Designing an antibody Fv against a DUF982 domain-containing protein

The binder covers a mostly helical surface of a DUF982 domain-containing protein from Phyllobacteriaceae, where small and nonpolar side chains lie among charged ones beside an arginine-rich loop. Every structure and every change in binding described here is computed rather than measured.

Target: MDTTAFRISVRLSLGGDVVEVDTLNEAAEFLRHWPAARRGPVYTCALKGCEAALGGTMKVEDARRAFESFARITGILVNSRRIAVGPGATGLSFPGTAVRH

Starting design: VH: QVQLQESGPGLVAPSQSLSITCTVSGFSLTDYIVNWVRQPPGKGLEWLGMIFLDDLTLYNSALKSRLSISKDNSKSQVFLKMNSLHTDDTARYYCARLTAFDMDYWGQGTTLTVSS VL: DIVLTQSPASLSASVGETVTITCRASGNIDDELAWYQQKQGKSPQLLVYYADILEDGVPSRFSGSGSGTQYSLKINSLQPDDFGSYYCQHFEGFTFTFGGGTKLEIK

In silico complex, binder last:
């Protein structure tokens, strides 16, 4: 089991496209490109939460919840009730860089 | 119209527990984080904690052993519980909505007096 | 943890004067500072976020400035409605921290 993987993907609506965020690293990378003038407490919770979870001092699920809240509050969250139920539902996530495995 | 309103017991004896309710309208608790902040008479503001959209909670580390924040989305209510009250807990208690930036709407607050 | 130190603790001024209130952070906070106004007997209200951005509806006679560890709130041409307490605020380490406040009183 990948210890950095989210149990439930966070789905974002970006310029009309749906992007699935499946891991702590993908979430943190997304947040590092967020505009500086739009960074506040909710952004900070999400980024520092993901970083703390990568460092082992926060639960991955708590970081996911902070990131999902950030996405909702900033208006980029797609309906989160659509739970990933198989490989096809989670296998289409490409957060801007190809990941080779 | 965004509104928050706190209600609580007013007067409580030391060592007992506090329960305060924040009732919100004009927005959904599934869309915003809510904070609790208190202010002792004549003193400054002290952050107590917050509850996220999905019930994740964060607390002031100095107080977290005595605090519990919960909510009921269907009733549009956020709850603050505090155990083992001291006279130093005498304060006005506020709930406040958190935006992406900062706390934009506050309730009027409710006064708690801890006295024998 | 970041500590916010406001000065002065209290200040007396007349209507029409210009005043400056300061907030010093114990470490670099990268402009992530908000200012709140609390009028006598009222709830706090957000004035400024991200050091220098005015909240919608706040008069332009208020301005925030600063960087790093040193921040200021300036109020030009004080009005009767401006008297009250002012608090700076920062979020770090999963904690909201408020400054100790500055009480602005009519002279």
């Amino acid at each position: 089991m990948d210890t950095t993987a989210f149990r439930i993907s966070v789905r974002l609506s970006l310029g009309g496209d749906v992007v699935e965020v499946d891991t702590l690293n993908e979430a943190a990378e997304f947040l590092r490109h967020w505009p500086a003038a739009r960074r506040g407490p909710v952004y900070t919770c999400a980024l520092k939460g993901c970083e703390a979870a990568l460092g082992g001092t926060m639960k991955v699920e708590d970081a996911r919840r902070a990131f999902e809240s950030f996405a909702r509050i900033t208006g980029i969250l797609v309906n989160s009730r659509r739970i990933a139920v198989g490989p096809g539902a989670t296998g289409l996530s490409f957060p801007g860089t190809a990941v080779r495995h | 119209q965004v509104q928050l309103q706190e209600s609580g017991p007013g007067l409580v004896a030391p060592s007992q527990s506090l329960s305060i309710t924040c009732t919100v309208s004009g927005f959904s608790l599934t869309d915003y984080i809510v904070n609790w902040v208190r202010q002792p008479p004549g003193k400054g503001l002290e952050w107590l904690g917050m509850i996220f959209l999905d019930d994740l909670t964060l607390y002031n580390s100095a107080l977290k052993s005595r605090l519990s924040i919960s909510k009921d989305n269907s009733k549009s209510q956020v709850f603050l519980k505090m155990n083992s009250l001291h006279t130093d807990d005498t304060a006005r208690y506020y709930c406040a909505r958190l935006t992406a930036f900062d706390m934009d709407y506050w309730g009027q607050g409710t006064t708690l007096t801890v006295s024998s | 943890d970041i500590v916010l130190t406001q000065s002065p603790a209290s200040l007396s001024a007349s209507v029409g004067e210009t005043v400056t209130i300061t907030c010093r952070a114990s470490g670099n906070i990268d402009d992530e500072l908000a200012w709140y106004q609390q009028k006598q007997g009222k709830s706090p209200q957000l004035l400024v976020y991200y050091a220098d951005i005015l909240e919608d509806g706040v008069p332009s006679r208020f301005s925030g400035s600063g960087s790093g560890t040193q921040y200021s709130l300036k109020i030009n041409s004080l009005q009767p409605d401006d008297f009250g307490s002012y608090y700076c605020q920062h979020f770090e380490g999963f904690t909201f921290t408020f400054g100790g406040g500055t009480k602005l009183e009519i002279k």

Numbering is sequential along each chain. Binder residues are marked VH or VL, and unmarked residues belong to the target. Each variant is made from, and compared with, the best design so far, called the parent sequence.

1. Claim: the variant with VH L53V, VH T99S and VL L54R is a better binder than the parent sequence. Agree or disagree? Disagree; it is predicted to bind far worse. VH L53 in CDR-H2 rests against S69, R72 and I73, whereas VH T99 only grazes the target and VL L54 makes no lasting contact. Valine may be too short for that helix, but the variant has no reliable pose to check.

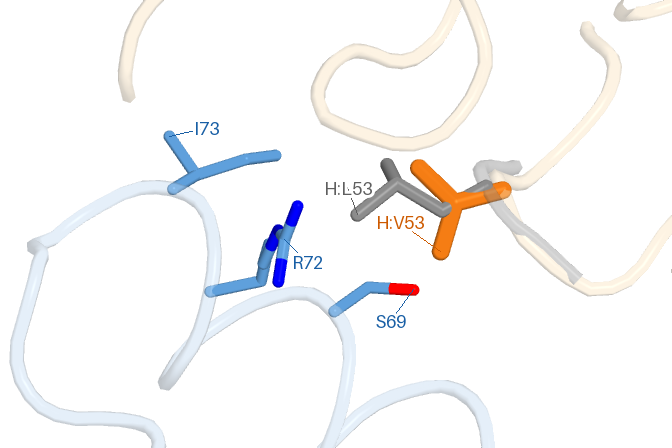
VH L53V overlaid on the parent pose near S69, R72 and I73, with the old side chain gray, the new one orange and target residues blue. Here and below, any dashes link polar atoms that lie close in one sampled model; the discussion ignores those that don't recur across predictions.

2. Do VH F52M, VH L56I and VL F94I strengthen or weaken the complex? They are predicted to weaken it greatly. In the parent sequence, VH F52 covers C45, A66 and S69, VL F94 covers C45, K48, G49 and M58, and VH L56 meets D62. The variant cannot be placed with confidence, perhaps because these mostly small target residues need broad aromatic faces against them.

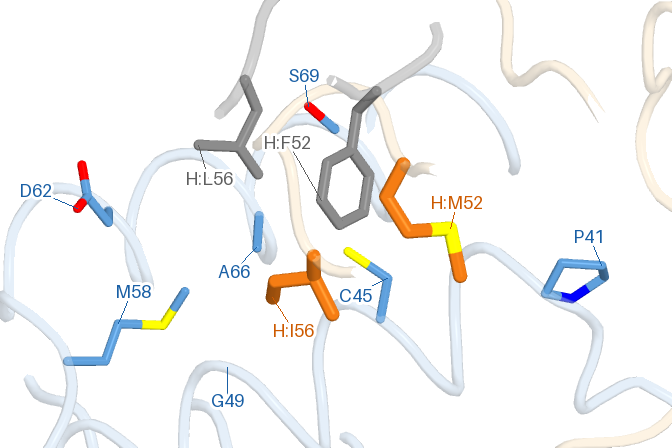
VH F52M and VH L56I near C45, M58, D62, A66 and S69.

3. For the variant with VH D54S, VH L98I and VH A100V, indicate the direction of any change in binding. Downward: predicted binding deteriorates sharply. VH position 54 trades its salt bridge with R65 for contact with M58. In CDR-H3, VH position 98 moves from V42 to P41, and VH V100 presses on I73. The pose shifts and VH F52 leaves A66 and S69, so the new contacts probably reflect a poorer overall fit.

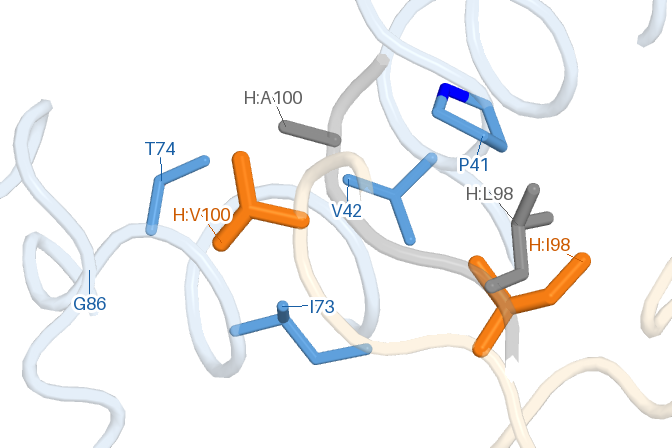
VH A100V and VH L98I near P41, V42, I73 and T74.

4. Would VH D54S, VH L98F and VL Y50I be expected to raise or lower binding? Lower it, most likely, and by a lot. The original side chains pair with R65, touch V42 and lie against A37, respectively. Lost charge pairing or crowding in CDR-H3 could be responsible, though no dependable pose emerges to show which.

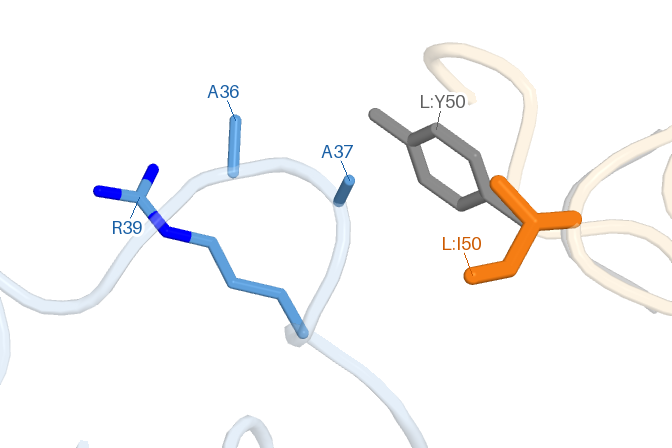
VL Y50I overlaid on the parent pose near A36, A37 and R39.

5. True or false: VH D102G, VL E32Y and VL F91Y would favor binding. True, by prediction. In CDR-L3, VL Y91 keeps P41 and T44, exchanges C45 for G40, and hydrogen-bonds to the R39 backbone, presumably through its new hydroxyl. In CDR-L1, VL Y32 settles on T44, which glutamate only brushes, while VH position 102 stays marginal. The tyrosines plausibly help, although no change is tested alone. This becomes the parent sequence.

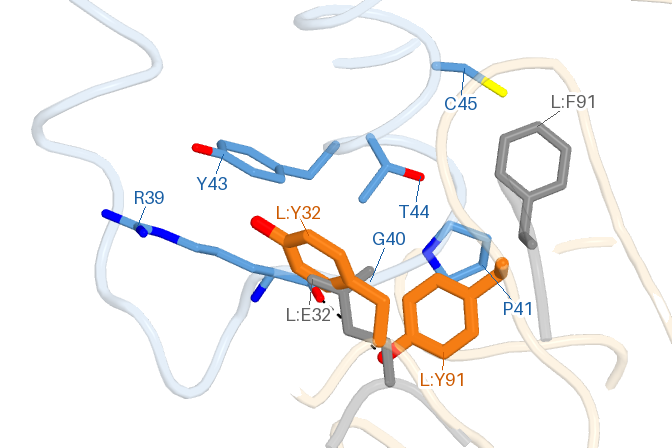
VL F91Y and VL E32Y near R39, G40, P41, Y43, T44 and C45.

6. How do VH D55G, VH L58F and VL T95S change affinity? They are predicted to raise it. Their own contacts explain little: VH G55 skims R65, VH F58 skims M58, and VL S95 makes no stable contact. Elsewhere, VH D54 regains its salt bridge with R65 and no longer sits near the like charge of E68, while VL E92 pairs with K48. The benefit may therefore be indirect. All three changes are carried forward.

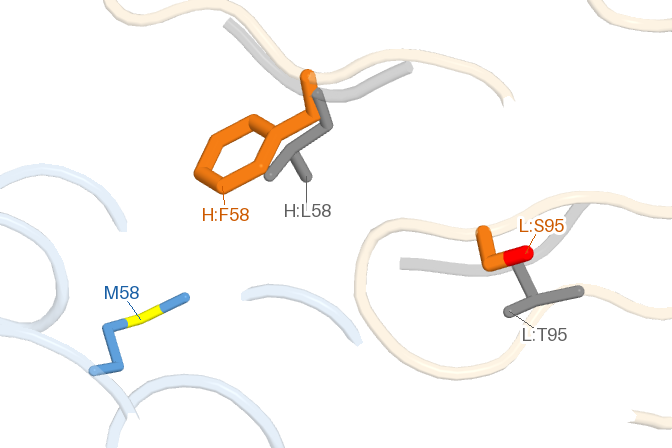
VH L58F and VL T95S, with the target's M58.

7. Claim: the variant with VH T99S, VL D52S and VL I53N is a better binder. Agree or disagree? Disagree; its predicted binding is about equal. VL N53 in CDR-L2 stays against A37 and adds a hydrogen bond to its backbone, which may merely replace one with water. The other two positions remain peripheral, and the parent sequence stands.

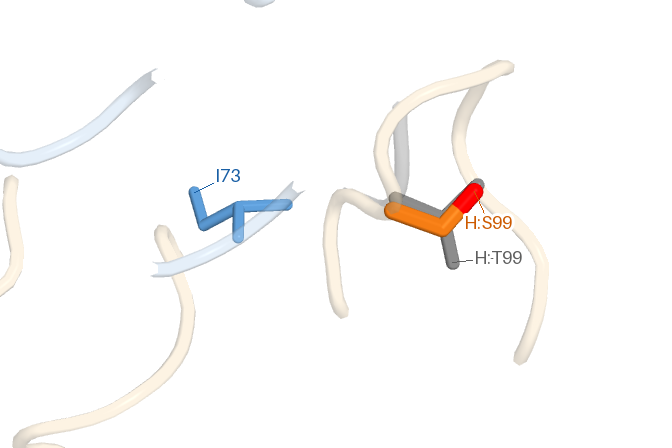
VH T99S near I73.

8. Do VH I33V, VH G102D and VL Y91F strengthen or weaken the complex? They weaken the modelled complex severely, leaving no trustworthy pose. Phenylalanine lacks the hydroxyl that likely bonds to R39, and valine shortens the CDR-H1 side chain resting on I73. Since VH D102 and VL F91 both occur in the starting design, the reversions may not be the whole explanation.

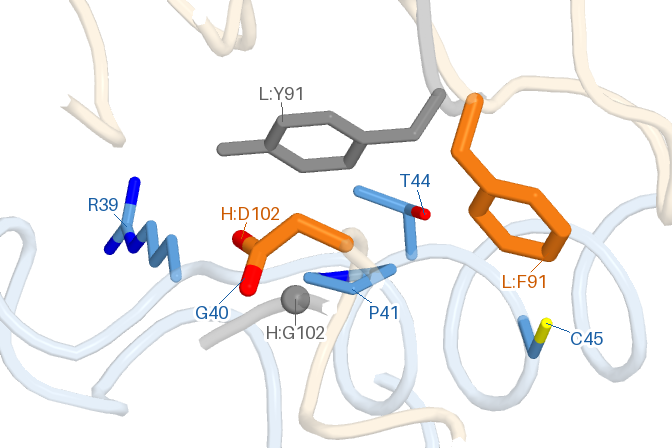
VL Y91F and VH G102D overlaid on the parent pose near R39, G40, P41 and T44.

9. For the variant with VH T99S, VL D31N and VL E55V, indicate the direction of any change in binding. No directional change is predicted. Neither VL position holds the target before or after, and VH S99 brushes P41, V42 and I73 just as threonine does. The changes are not kept.

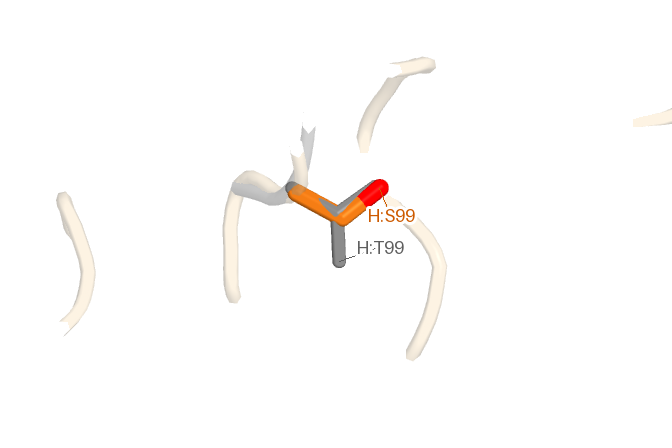
VH T99S, with no target residue close enough to draw.

10. Would VH L53G, VH D54M and VL Y50A be expected to raise or lower binding? Lower it, most likely. Glycine gives up S69, R72 and I73. Methionine still lies along R65 but cannot form a salt bridge, and alanine hardly reaches A36 and R39, which the tyrosine covers. Any of these losses could contribute.

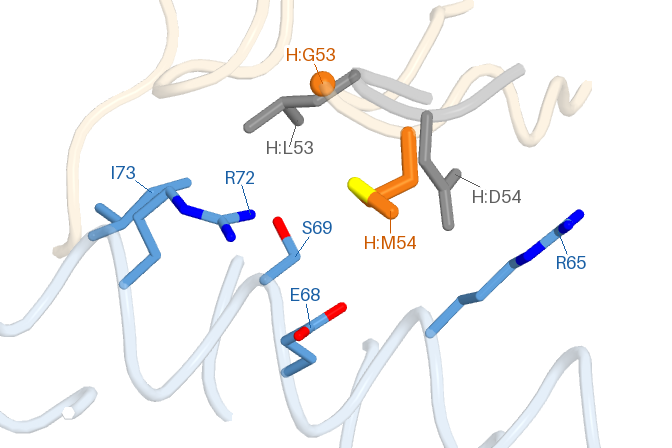
VH D54M and VH L53G near R65, E68, S69, R72 and I73.

11. True or false: VH D54L, VL Y91N and VL G93A would favor binding. False; they are predicted to disfavor it strongly. VH L54 touches R65 and E68 but offers no charge pairing. VL N91 keeps P41 and a backbone hydrogen bond to T44, yet loses G40 and the bond to R39. VL A93 loses its own backbone bond to T44, possibly because that loop shape needs glycine's flexibility.

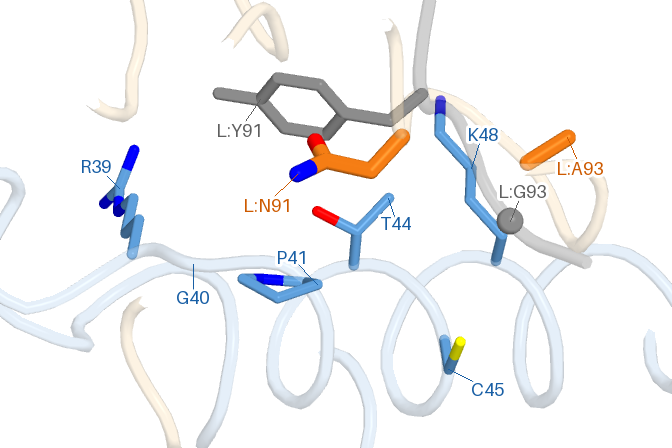
VL Y91N and VL G93A near R39, G40, P41, T44 and K48.

12. How do VH D31G, VH L56S and VH L98K change affinity? They lower predicted affinity steeply, and no convincing pose is found. The changes remove the acid paired with R72, shrink the side chain against D62 and R65, and put a charge where leucine meets P41 and V42. Burying lysine against those nonpolar residues would probably be costly.

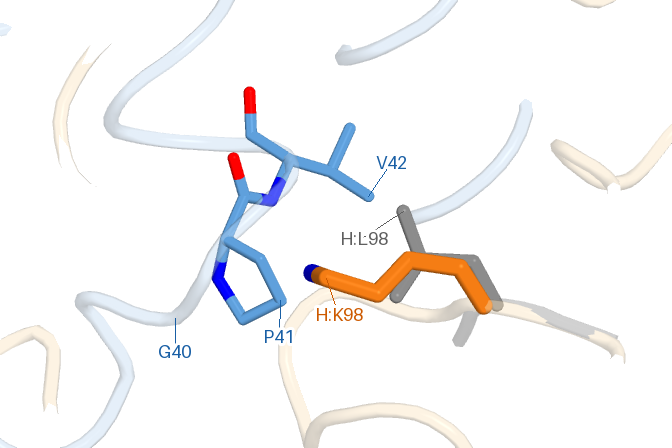
VH L98K overlaid on the parent pose near G40, P41 and V42.

13. Claim: the variant with VH L53Q, VL Y32W and VL E92D is a better binder. Agree or disagree? Disagree; computed binding is about the same. VH Q53 preserves leucine's contacts and adds hydrogen bonding to S69, while VL W32 extends to R39. However, the shorter VL D92 loses the K48 salt bridge, and VH D31 loses its bridge to R72. Gains and losses may cancel, and the parent sequence is retained.

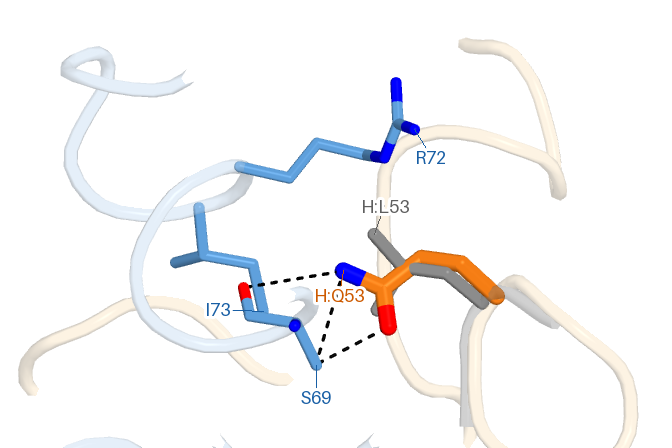
VH L53Q near S69, R72 and I73.

14. Do VH G102S, VL Y91K and VL G93Q strengthen or weaken the complex? They are expected to weaken it greatly. VH G102 scarcely meets P41, but VL Y91 fits against R39, G40 and P41, and both VL residues bond to T44 through the backbone. Long, flexible replacements may disrupt that fit, though the variant's pose is too uncertain to tell.

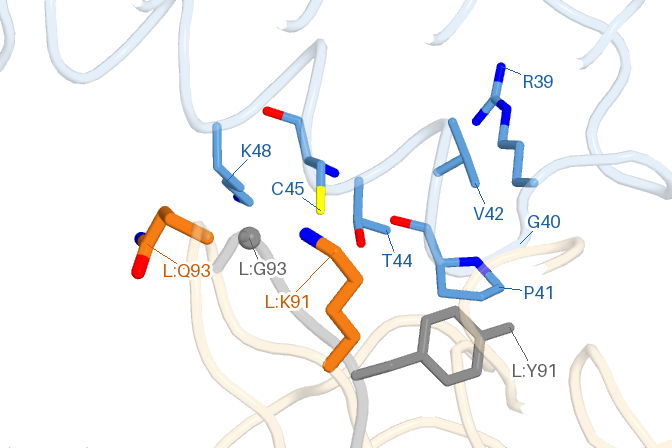
VL G93Q and VL Y91K overlaid on the parent pose near R39, P41, T44 and K48.

15. For the variant with VL Y32N, VL Y49K and VL Y91D, indicate the direction of any change in binding. Downward: modelled binding deteriorates. VL N32 loses Y43 and only grazes T44, VL K49 in the framework loses the hydrogen bond to the A37 backbone, and VL D91 retains only P41. These polar replacements apparently cannot match tyrosine's combination of ring and hydroxyl.

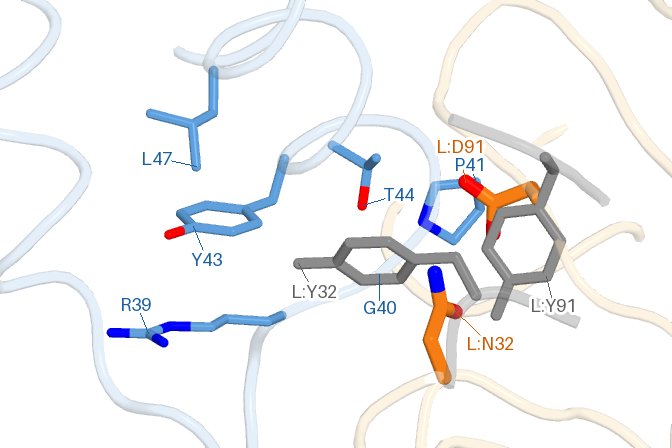
VL Y91D and VL Y32N near R39, G40, P41, Y43 and T44.

16. Would VH L53Y, VL Y32V and VL Y91D be expected to raise or lower binding? Lower it, most likely by a wide margin. VH Y53 gains a hydrogen bond to E68 but leaves I73. VL V32 loses Y43, while VL D91 loses G40 and its bonds to R39 and T44. The new bond seems unable to offset the looser fit.

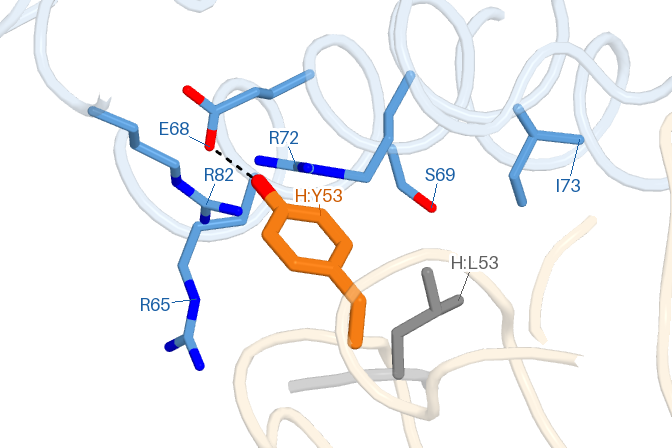
VH L53Y near R65, E68, S69, R72 and I73.

The best design overall is variant 6, which is predicted to bind better than the start. It carries VH D55G, VH L58F, VH D102G, VL E32Y, VL F91Y and VL T95S.

Final design: VH: QVQLQESGPGLVAPSQSLSITCTVSGFSLTDYIVNWVRQPPGKGLEWLGMIFLDGLTFYNSALKSRLSISKDNSKSQVFLKMNSLHTDDTARYYCARLTAFGMDYWGQGTTLTVSS VL: DIVLTQSPASLSASVGETVTITCRASGNIDDYLAWYQQKQGKSPQLLVYYADILEDGVPSRFSGSGSGTQYSLKINSLQPDDFGSYYCQHYEGFSFTFGGGTKLEIK

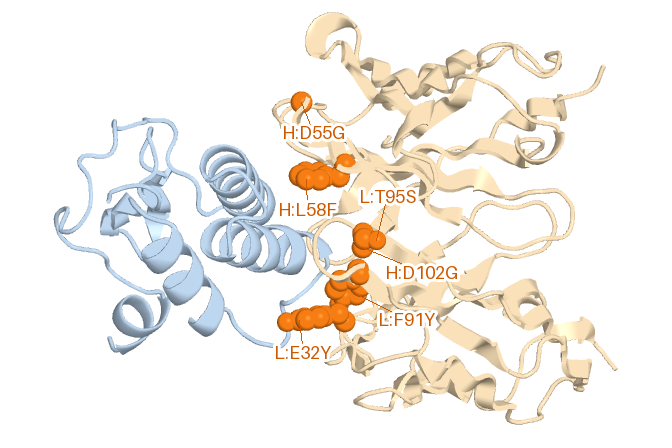
The whole final complex, with the target pale blue, the binder pale orange and side chains that differ from the start as orange spheres.

Because the changes come in groups, what this target wants at each position is an inference. Along the stretch from A36 to T44, the predictions favor tyrosine at VL 91, where it both covers the surface and bonds to the target backbone. They also favor an aromatic at VL 32, tyrosines at VL 49 and VL 50, and glycine at VL 93.

For nonpolar contact, they favor keeping VH L98 against P41 and V42, VH F52 and VL F94 around C45, and VH I33 against I73. VH 53 appears to need a side chain spanning S69 to I73, as leucine or glutamine does. Acids suit the basic residues, especially VH D54 opposite R65, while the salt bridges of VH D31 and VL E92 seem more negotiable. The predictions disfavor replacing the contacting aromatics with smaller or charged side chains, removing the VH 54 acid, or introducing charge beside P41 and V42.